Target, an LtfC/p132/Gp6 beta-sandwich domain-containing protein from Nocardia: MAESCCTPLVTGSGNAPGELRVNVVCGDPINLSFRRCGGWPGDTTATLRLAHPWDWSATIAGTIVGEYLTFHIPPDDARQIPRDAVASIHLEHPGVDPYTWLSGRVHHRGGCC

Starting antibody Fv: VH: QVQLVQSGAEVKKPGASVKVSCKASGYTFDDYNIEWVRQAPRQGLEWMGEIVIYADTTFLNQKFKDRVTMTRDTSTSTVYMELSSLRSEDTAVYYCARGDLEYGMDYWGQGTLVTVSS VL: DIVMTQTPLSLSVTPGQPASISCRSSQSLLFLDWLNLLYWYLHKPGQPPQLLIYEASNRFSGVPDRFSGSGSGTDFTLKISRVEAEDVGVYYCMQGGQYPPTFGGGTKVEIK

Predicted structure:
Amino acid sequence: MAESCCTPLVTGSGNAPGELRVNVVCGDPINLSFRRCGGWPGDTTATLRLAHPWDWSATIAGTIVGEYLTFHIPPDDARQIPRDAVASIHLEHPGVDPYTWLSGRVHHRGGCC
Amino acid sequence: QVQLVQSGAEVKKPGASVKVSCKASGYTFDDYNIEWVRQAPRQGLEWMGEIVIYADTTFLNQKFKDRVTMTRDTSTSTVYMELSSLRSEDTAVYYCARGDLEYGMDYWGQGTLVTVSS
Amino acid sequence: DIVMTQTPLSLSVTPGQPASISCRSSQSLLFLDWLNLLYWYLHKPGQPPQLLIYEASNRFSGVPDRFSGSGSGTDFTLKISRVEAEDVGVYYCMQGGQYPPTFGGGTKVEIK
Repeated sequence: MAESCCTPLVTGSGNAPGELRVNVVCGDPINLSFRRCGGWPGDTTATLRLAHPWDWSATIAGTIVGEYLTFHIPPDDARQIPRDAVASIHLEHPGVDPYTWLSGRVHHRGGCC
Repeated sequence: QVQLVQSGAEVKKPGASVKVSCKASGYTFDDYNIEWVRQAPRQGLEWMGEIVIYADTTFLNQKFKDRVTMTRDTSTSTVYMELSSLRSEDTAVYYCARGDLEYGMDYWGQGTLVTVSS
Repeated sequence: DIVMTQTPLSLSVTPGQPASISCRSSQSLLFLDWLNLLYWYLHKPGQPPQLLIYEASNRFSGVPDRFSGSGSGTDFTLKISRVEAEDVGVYYCMQGGQYPPTFGGGTKVEIK
């Protein structure tokens, strides 16, 4: 059965972020996809931020096509993400201050690269 | 059930080395780091370093970096910590612990007493 | 290195009464403006340390709800609402926000 396509979205700030999980599988790229019924607000920008407090961070721009927001990280870049990294997705809509939509953790699976 | 089992107590002379083992069970070994913490008599806890299991890389407290080596054997789910050039002030209980950023050090081994005496 | 300062150094508590332990860091432990990388441990005699509180305020699995953590940035508190005999030991805070992780000096809790 097709699942409901309605991803909860709270525009603007003031609410706690929803949960995000980023899985790193050794040797694989990372592909995240988020569907929103009716599409994303016009001119929405999205950024995936990955950070570890011991001086590591990366920022990946999201791509919106139709109802889908996607993030792609090539295998060589995915391999560099620390096991303990914190992940967040930040949204910005026209006329709305940027806010954290989702936050969570990076999980490594499938052993060593 | 997560369990970390360490090798037994050791008595060493100054200048020698000690190698403490830590065998992990009850979880996917590659999914977590292993931390090493020691406690000298009548002192607090001191972090020595960690080994990132899946990457086989280490982060060492600068105080010990020239004297500490950490290795792992994924086939036996075991981590080793070797401390060289032992001094009397290295007398302590040495703990291994499972670690990650979220929980910190959530499960600990039973500890290994290392005594350094002439 | 971040210095972690605990007060008091020792605490003698009548059973059933509350206890409070303070931990102050020399630098903020707030990561990315929302995550406090501060942990509380209990080291009972004859046992390894055990995790009580992770990320400042979250109780670890199996920890009684009489334990609670609070605070942000540089000032953190561990509270025990009703101290029991099994709570005796040395309590340590630890920061994970900067390399290397560092512990507070400990607070010994005894029953009087």

The site pairs a largely nonpolar patch on the target (Ala51, Pro53, Trp54 and Val86) with its charged Arg83, Asp84 and Arg105. CDR-L1 covers much of the patch, while CDR-H2 and CDR-L3 surround target Trp54. Antibody residues are labelled VH or VL, and numbering is sequential along each chain.

All structures are predicted, and every effect comes from a model's assessment of the interface, not from measurement. Each variant is built on and compared with the template, the best design so far.

## Variant 1

Q: What does VH Y54R/E102R with VL Y99W do?

A: Computed binding goes down sharply. In the template, VH Tyr54 lies against target Arg83 and His108, VH Glu102 against target Arg105, and VL Tyr99 against target Trp54. The variant cannot be placed reliably. Two new arginines near the target's own may cause repulsion, though no edit is tested alone.

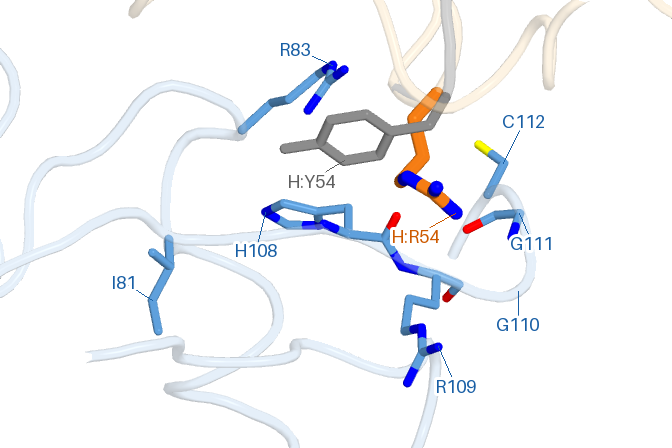
VH Y54R overlaid on the template's pose near target Arg83 and His108, with the old side chain gray, the new one orange and target residues blue. Here and below, any dashes link polar atoms that lie close in one sampled model; some don't hold up in repeat predictions, and the text doesn't count them.

## Variant 2

Q: How does VH D100S/L101G with VL G97W fare?

A: Computed binding falls far below the template's, and the pose is uncertain. VH Leu101 rests on target Pro53 and Asp84 in the template, whereas VH Asp100 and VL Gly97 only graze the site. Losing the leucine side chain could leave a gap, and the tryptophan could crowd the interface.

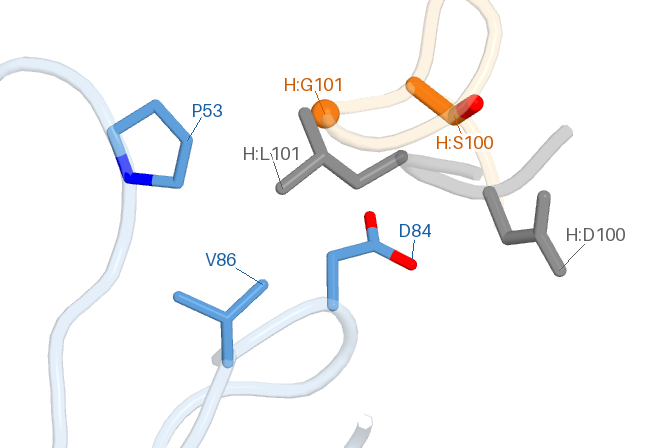
VH D100S/L101G beside target Pro53, Asp84 and Val86.

## Variant 3

Q: What happens with VL Y99L alone?

A: Computed binding goes up, and this becomes the template. Like the tyrosine, leucine in CDR-L3 sits against target Trp54, and the backbone of VL Gly96 now hydrogen-bonds to that tryptophan. The smaller hydrophobic side chain may let the loop settle more closely around the ring.

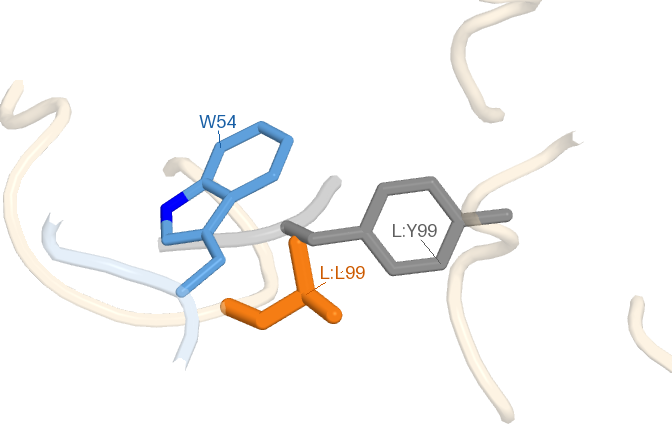
VL Y99L next to target Trp54.

## Variant 4

Q: What follows from VL W34F/G96A/G97V?

A: Computed binding rises, so all three edits carry forward. VL Phe34 keeps target Val86 and Ser103 but trades Gly104 for Ser88, and VL Leu32 gains target Val86. VL Ala96 retains the backbone hydrogen bond, while VL Val97 only brushes target Pro53 and Trp54, as glycine did. The gain cannot be assigned to one edit.

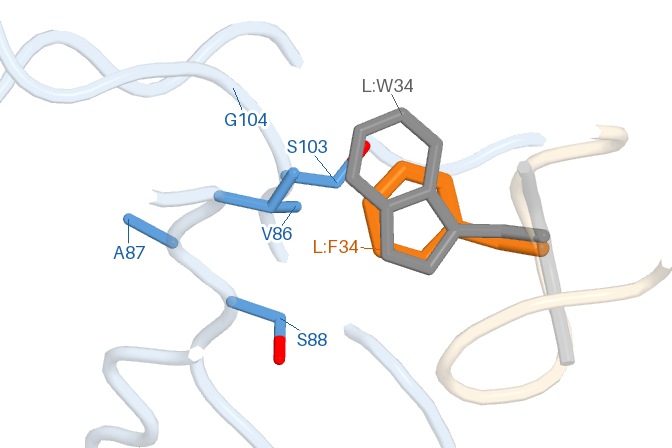
VL W34F among target Val86, Ser88, Ser103 and Gly104.

## Variant 5

Q: What if VH D100T accompanies the reversals VL F34W/A96G?

A: Computed binding goes up, giving a new template that retains VL Val97 and Leu99. The larger ring of VL Trp34 adds target Thr100 and Gly104 to the phenylalanine's contacts. Target Trp54 now hydrogen-bonds to VH Glu50 instead of VL position 96, while VL Leu32 and Leu37 each give up some packing. VH Thr100, like the aspartate, hardly meets target Asp84. Broader aromatic coverage may help, as may removing a negative charge near that acid.

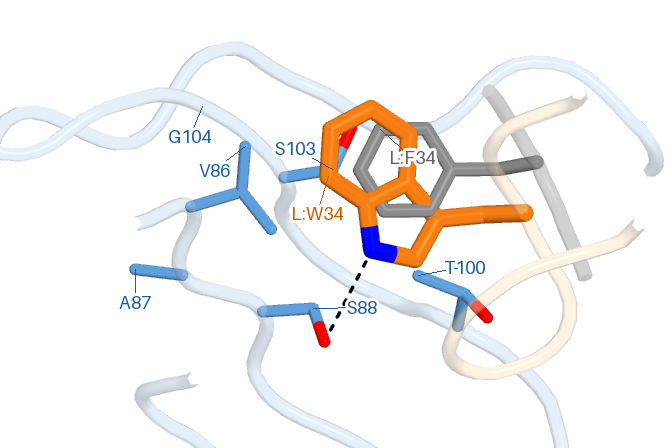
VL F34W among target Val86, Ser88, Thr100, Ser103 and Gly104.

## Variant 6

Q: What is the effect of VH F59M?

A: Computed binding goes down. VH Phe59 in CDR-H2 contacts target Trp54 and Asp55, but methionine reaches only the tryptophan. The hydrogen bond from VH Glu50 also disappears, although other contacts form nearby. A flat, rigid ring probably supports this target loop better than a flexible chain does.

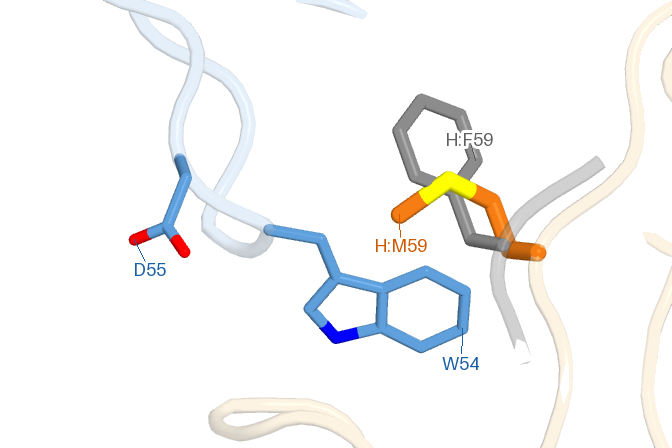
VH F59M beside target Trp54 and Asp55.

## Variant 7

Q: How does VH D31Q compare?

A: Computed binding is essentially unchanged, and the template stays. VH Asp31 in CDR-H1 forms a salt bridge with target Arg83, which glutamine scarcely reaches. The bridge seems to add little, perhaps because water competes well for both charges.

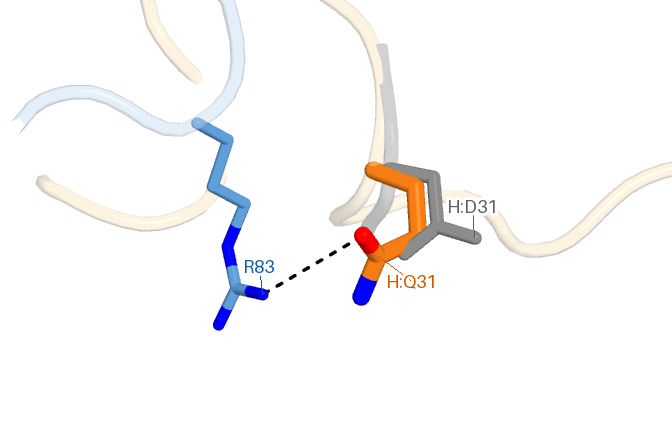
VH D31Q near target Arg83.

## Variant 8

Q: What about reversing that charge with VH D31R?

A: Computed binding holds about level, and the edit is not kept. The salt bridge to target Arg83 gives way to a glancing contact, with small shifts in CDR-L1 packing. Acidic, neutral and basic side chains all fare similarly here, suggesting room to turn away from the target.

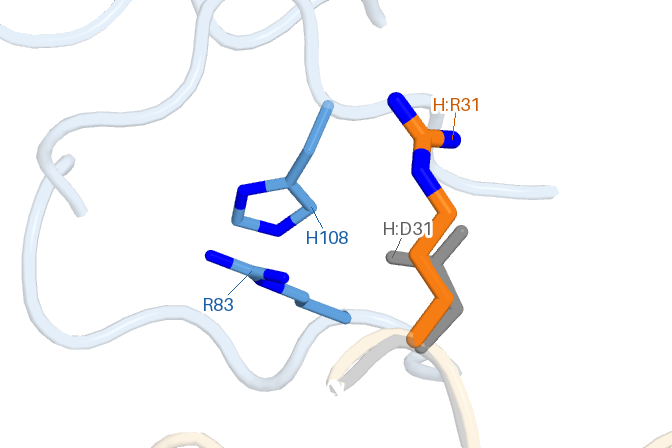
VH D31R near target Arg83 and His108.

## Variant 9

Q: What comes of VH D31R/E50Y with VL F31L?

A: This combination lowers computed binding. VH Tyr50 still touches target Trp54 but lacks the glutamate's hydrogen bond. VL Leu31 keeps target Ala51, Pro53 and Val86 while losing His52. Since VH D31R is tolerated alone, one or both of the other edits are the likelier cause.

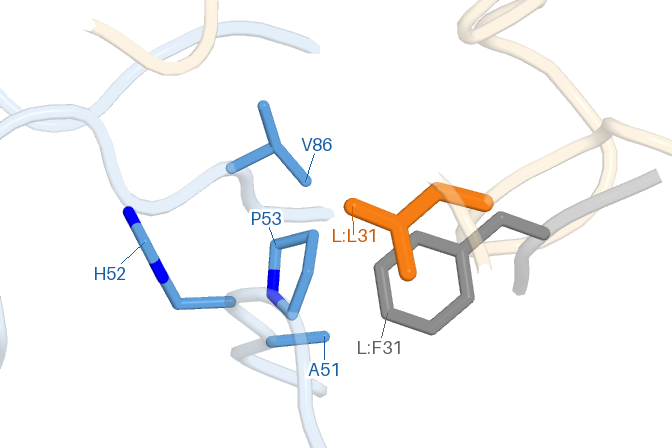
VL F31L against target Ala51, His52, Pro53 and Val86.

## Variant 10

Q: Where does VH D30L/F59R with VL L99I lead?

A: Computed binding drops. VH Leu30 loses the backbone hydrogen bond to target Arg83. VH Arg59 and VL Ile99 both stay against target Trp54, and the arginine adds a salt bridge to target Asp55, but VH Glu50 loses its hydrogen bond. The new charge pair apparently does not offset the other changes.

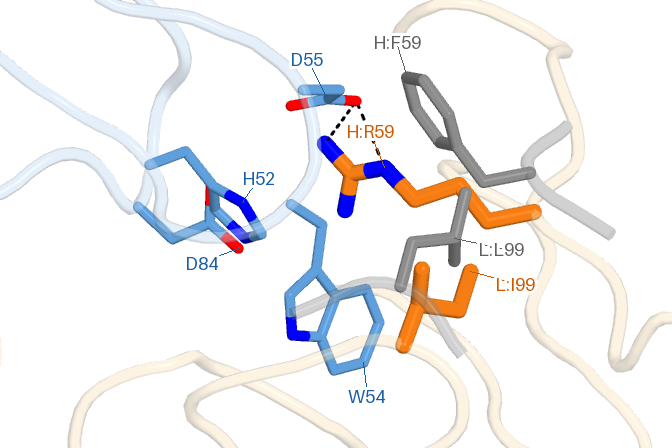
VH F59R and VL L99I around target His52, Trp54, Asp55 and Asp84.

## Variant 11

Q: What does VH E102Q do by itself?

A: Computed binding barely moves, so the template stands. Glutamine in CDR-H3 still lies along target Arg105 but cannot form the glutamate's salt bridge. That charge appears dispensable, possibly because VL Glu55 also pairs with the same arginine.

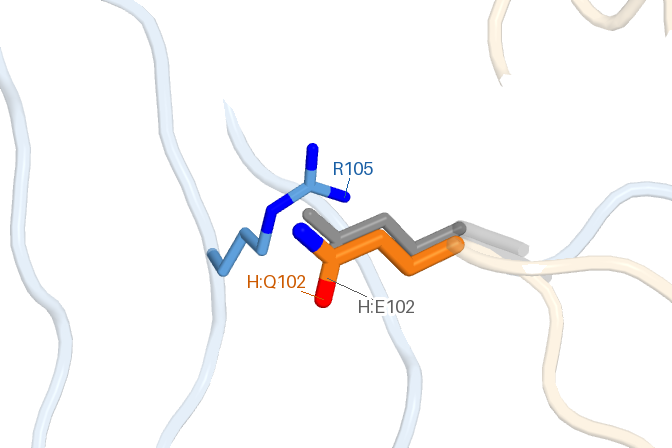
VH E102Q alongside target Arg105.

## Variant 12

Q: How does VH Y54E with VL L32N/W34L turn out?

A: Computed binding goes down steeply. VH Glu54 replaces packing against target Arg83 with a salt bridge, and VL Asn32 hydrogen-bonds to target Arg49 while shifting from Ala51 to Val86. Of the broad target surface under VL Trp34, leucine retains only Ser103. That lost coverage is a plausible cause, though the other edits may contribute.

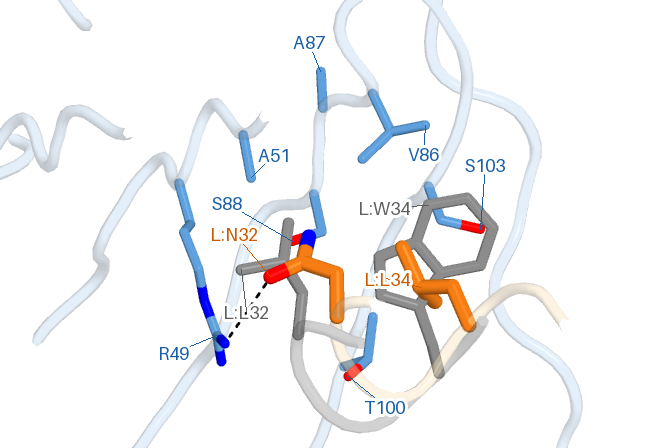
VL L32N/W34L near target Arg49, Ala51, Val86 and Ser103.

## Variant 13

Q: What results from VH D30G?

A: Computed binding stays about the same, and the edit is not adopted. Glycine makes the same hydrogen bond to target Arg83 as VH Asp30 does. The bond uses the antibody's backbone, which probably explains why the side chain can go.

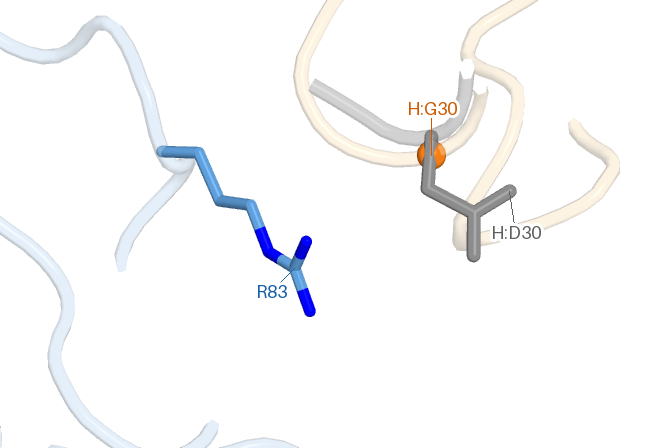
VH D30G beside target Arg83.

## Variant 14

Q: What happens with VH E102Y and VL F31T/P101V?

A: There is a large fall in computed binding, with no dependable pose to inspect. In the template, VH Glu102 pairs with target Arg105, VL Phe31 covers target Ala51 through Pro53 plus Val86, and VL Pro101 meets target Trp54. Threonine offers less nonpolar surface, and replacing proline may reshape CDR-L3, but neither explanation is isolated.

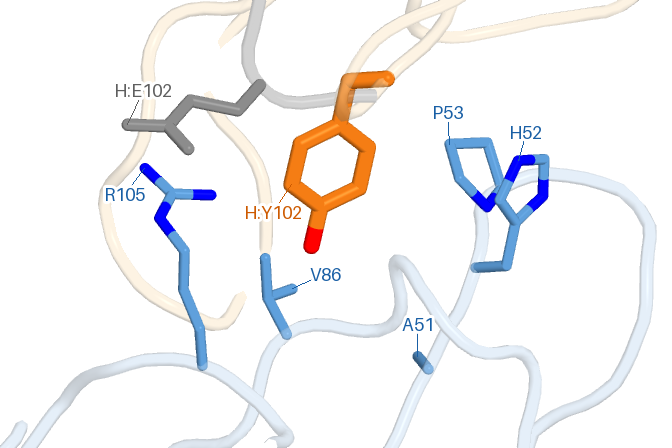
VH E102Y overlaid on the template's pose, with target Arg105, Pro53 and Val86.

## Variant 15

Q: How does VH V52I with VL W34F/G96A perform?

A: Computed binding goes down. VH position 52 makes no consistent target contact with either side chain. VL Phe34 loses target Gly104, and the hydrogen bond to target Trp54 passes from VH Glu50 to the VL Ala96 backbone. Both VL edits also appear in variant 4, so belonging to a favorable combination does not prove that an edit helps.

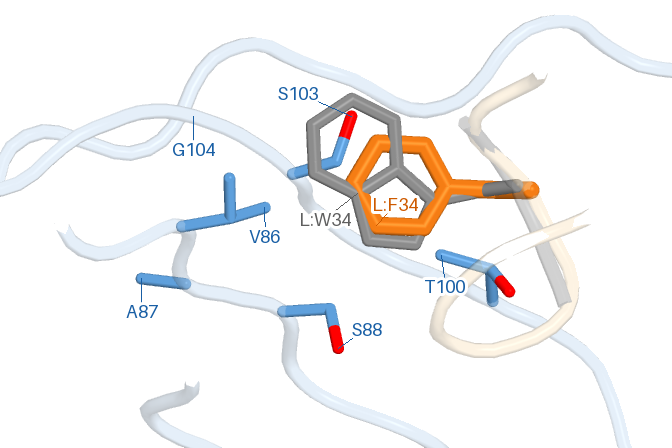
VL W34F with target Val86, Ser88, Thr100, Ser103 and Gly104.

## Variant 16

Q: And VH F59R with VL W34F/L99I?

A: Computed binding declines. VH Arg59 bridges to target Asp55 and touches His52 and Trp54, while VL Ile99 keeps the leucine's contact. VL Phe34 gives up target Thr100 and Gly104, and VH Glu50 loses its hydrogen bond. These losses may outweigh the added salt bridge.

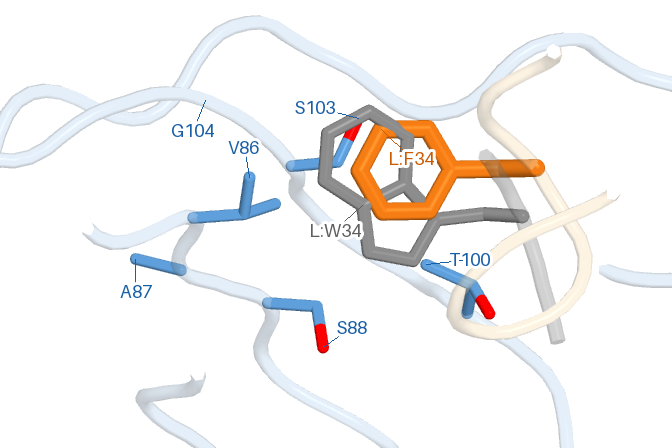
VL W34F near target Val86, Thr100, Ser103 and Gly104.

## Variant 17

Q: What is the effect of VH D30Y/Y54V with VL L32M?

A: Computed binding ends up lower. VH Tyr30 loses the backbone hydrogen bond to target Arg83, although VH Val54 still touches that residue. VL Met32 keeps target Arg49 and Ala51 and adds Ala87. Elsewhere, the VH Glu50 hydrogen bond and some packing disappear, so the contacts point to no single cause.

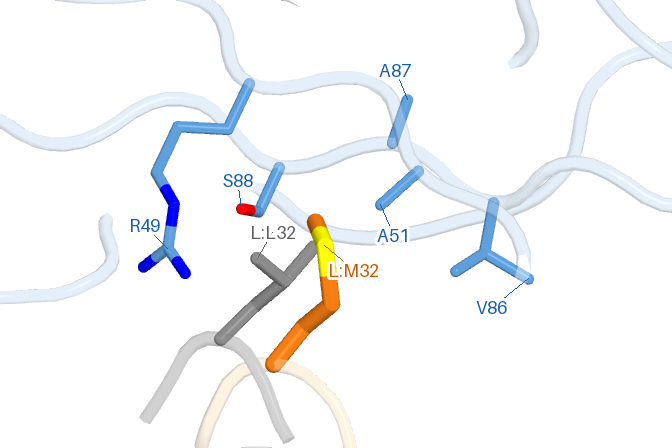
VL L32M near target Arg49, Ala51 and Ala87.

## What the predictions favor

The overall best is variant 5, which differs from the start by VH D100T and VL G97V/Y99L. Its computed binding is far above the start's, and its interface is predicted with moderate confidence.

Its sequences: VH: QVQLVQSGAEVKKPGASVKVSCKASGYTFDDYNIEWVRQAPRQGLEWMGEIVIYADTTFLNQKFKDRVTMTRDTSTSTVYMELSSLRSEDTAVYYCARGTLEYGMDYWGQGTLVTVSS VL: DIVMTQTPLSLSVTPGQPASISCRSSQSLLFLDWLNLLYWYLHKPGQPPQLLIYEASNRFSGVPDRFSGSGSGTDFTLKISRVEAEDVGVYYCMQGVQLPPTFGGGTKVEIK

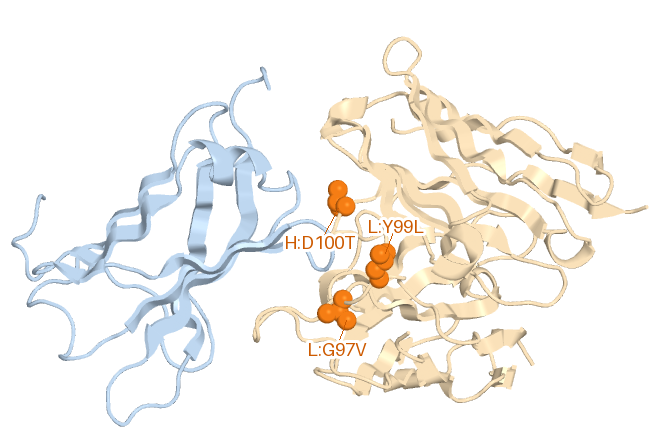
The whole final complex, with the target pale blue, the antibody pale orange and side chains that differ from the start as orange spheres.

The predictions favor a close hydrophobic enclosure for target Trp54. Single edits support leucine over tyrosine at VL 99 and phenylalanine over methionine at VH 59. VL Pro101 and a hydrogen bond from VH Glu50 complete the enclosure. Combined edits suggest keeping broad aromatics on the neighboring target surface, with VL Phe31 over Ala51 to Pro53 and VL Trp34 across Val86, Thr100 and Ser103. They also suggest keeping VH Leu101 against target Pro53 and Asp84, and VH Tyr54 against target Arg83. VH Thr100 and VL Val97 belong to the best design, but their separate contributions are unknown.

The charge pairs tested alone matter less: VH 31 and VH 102 can each lose a salt bridge with little predicted cost. The predictions argue against shrinking the CDR-L1 aromatics, trading ring packing for new salt bridges, or placing arginines opposite both Arg83 and Arg105 of the target.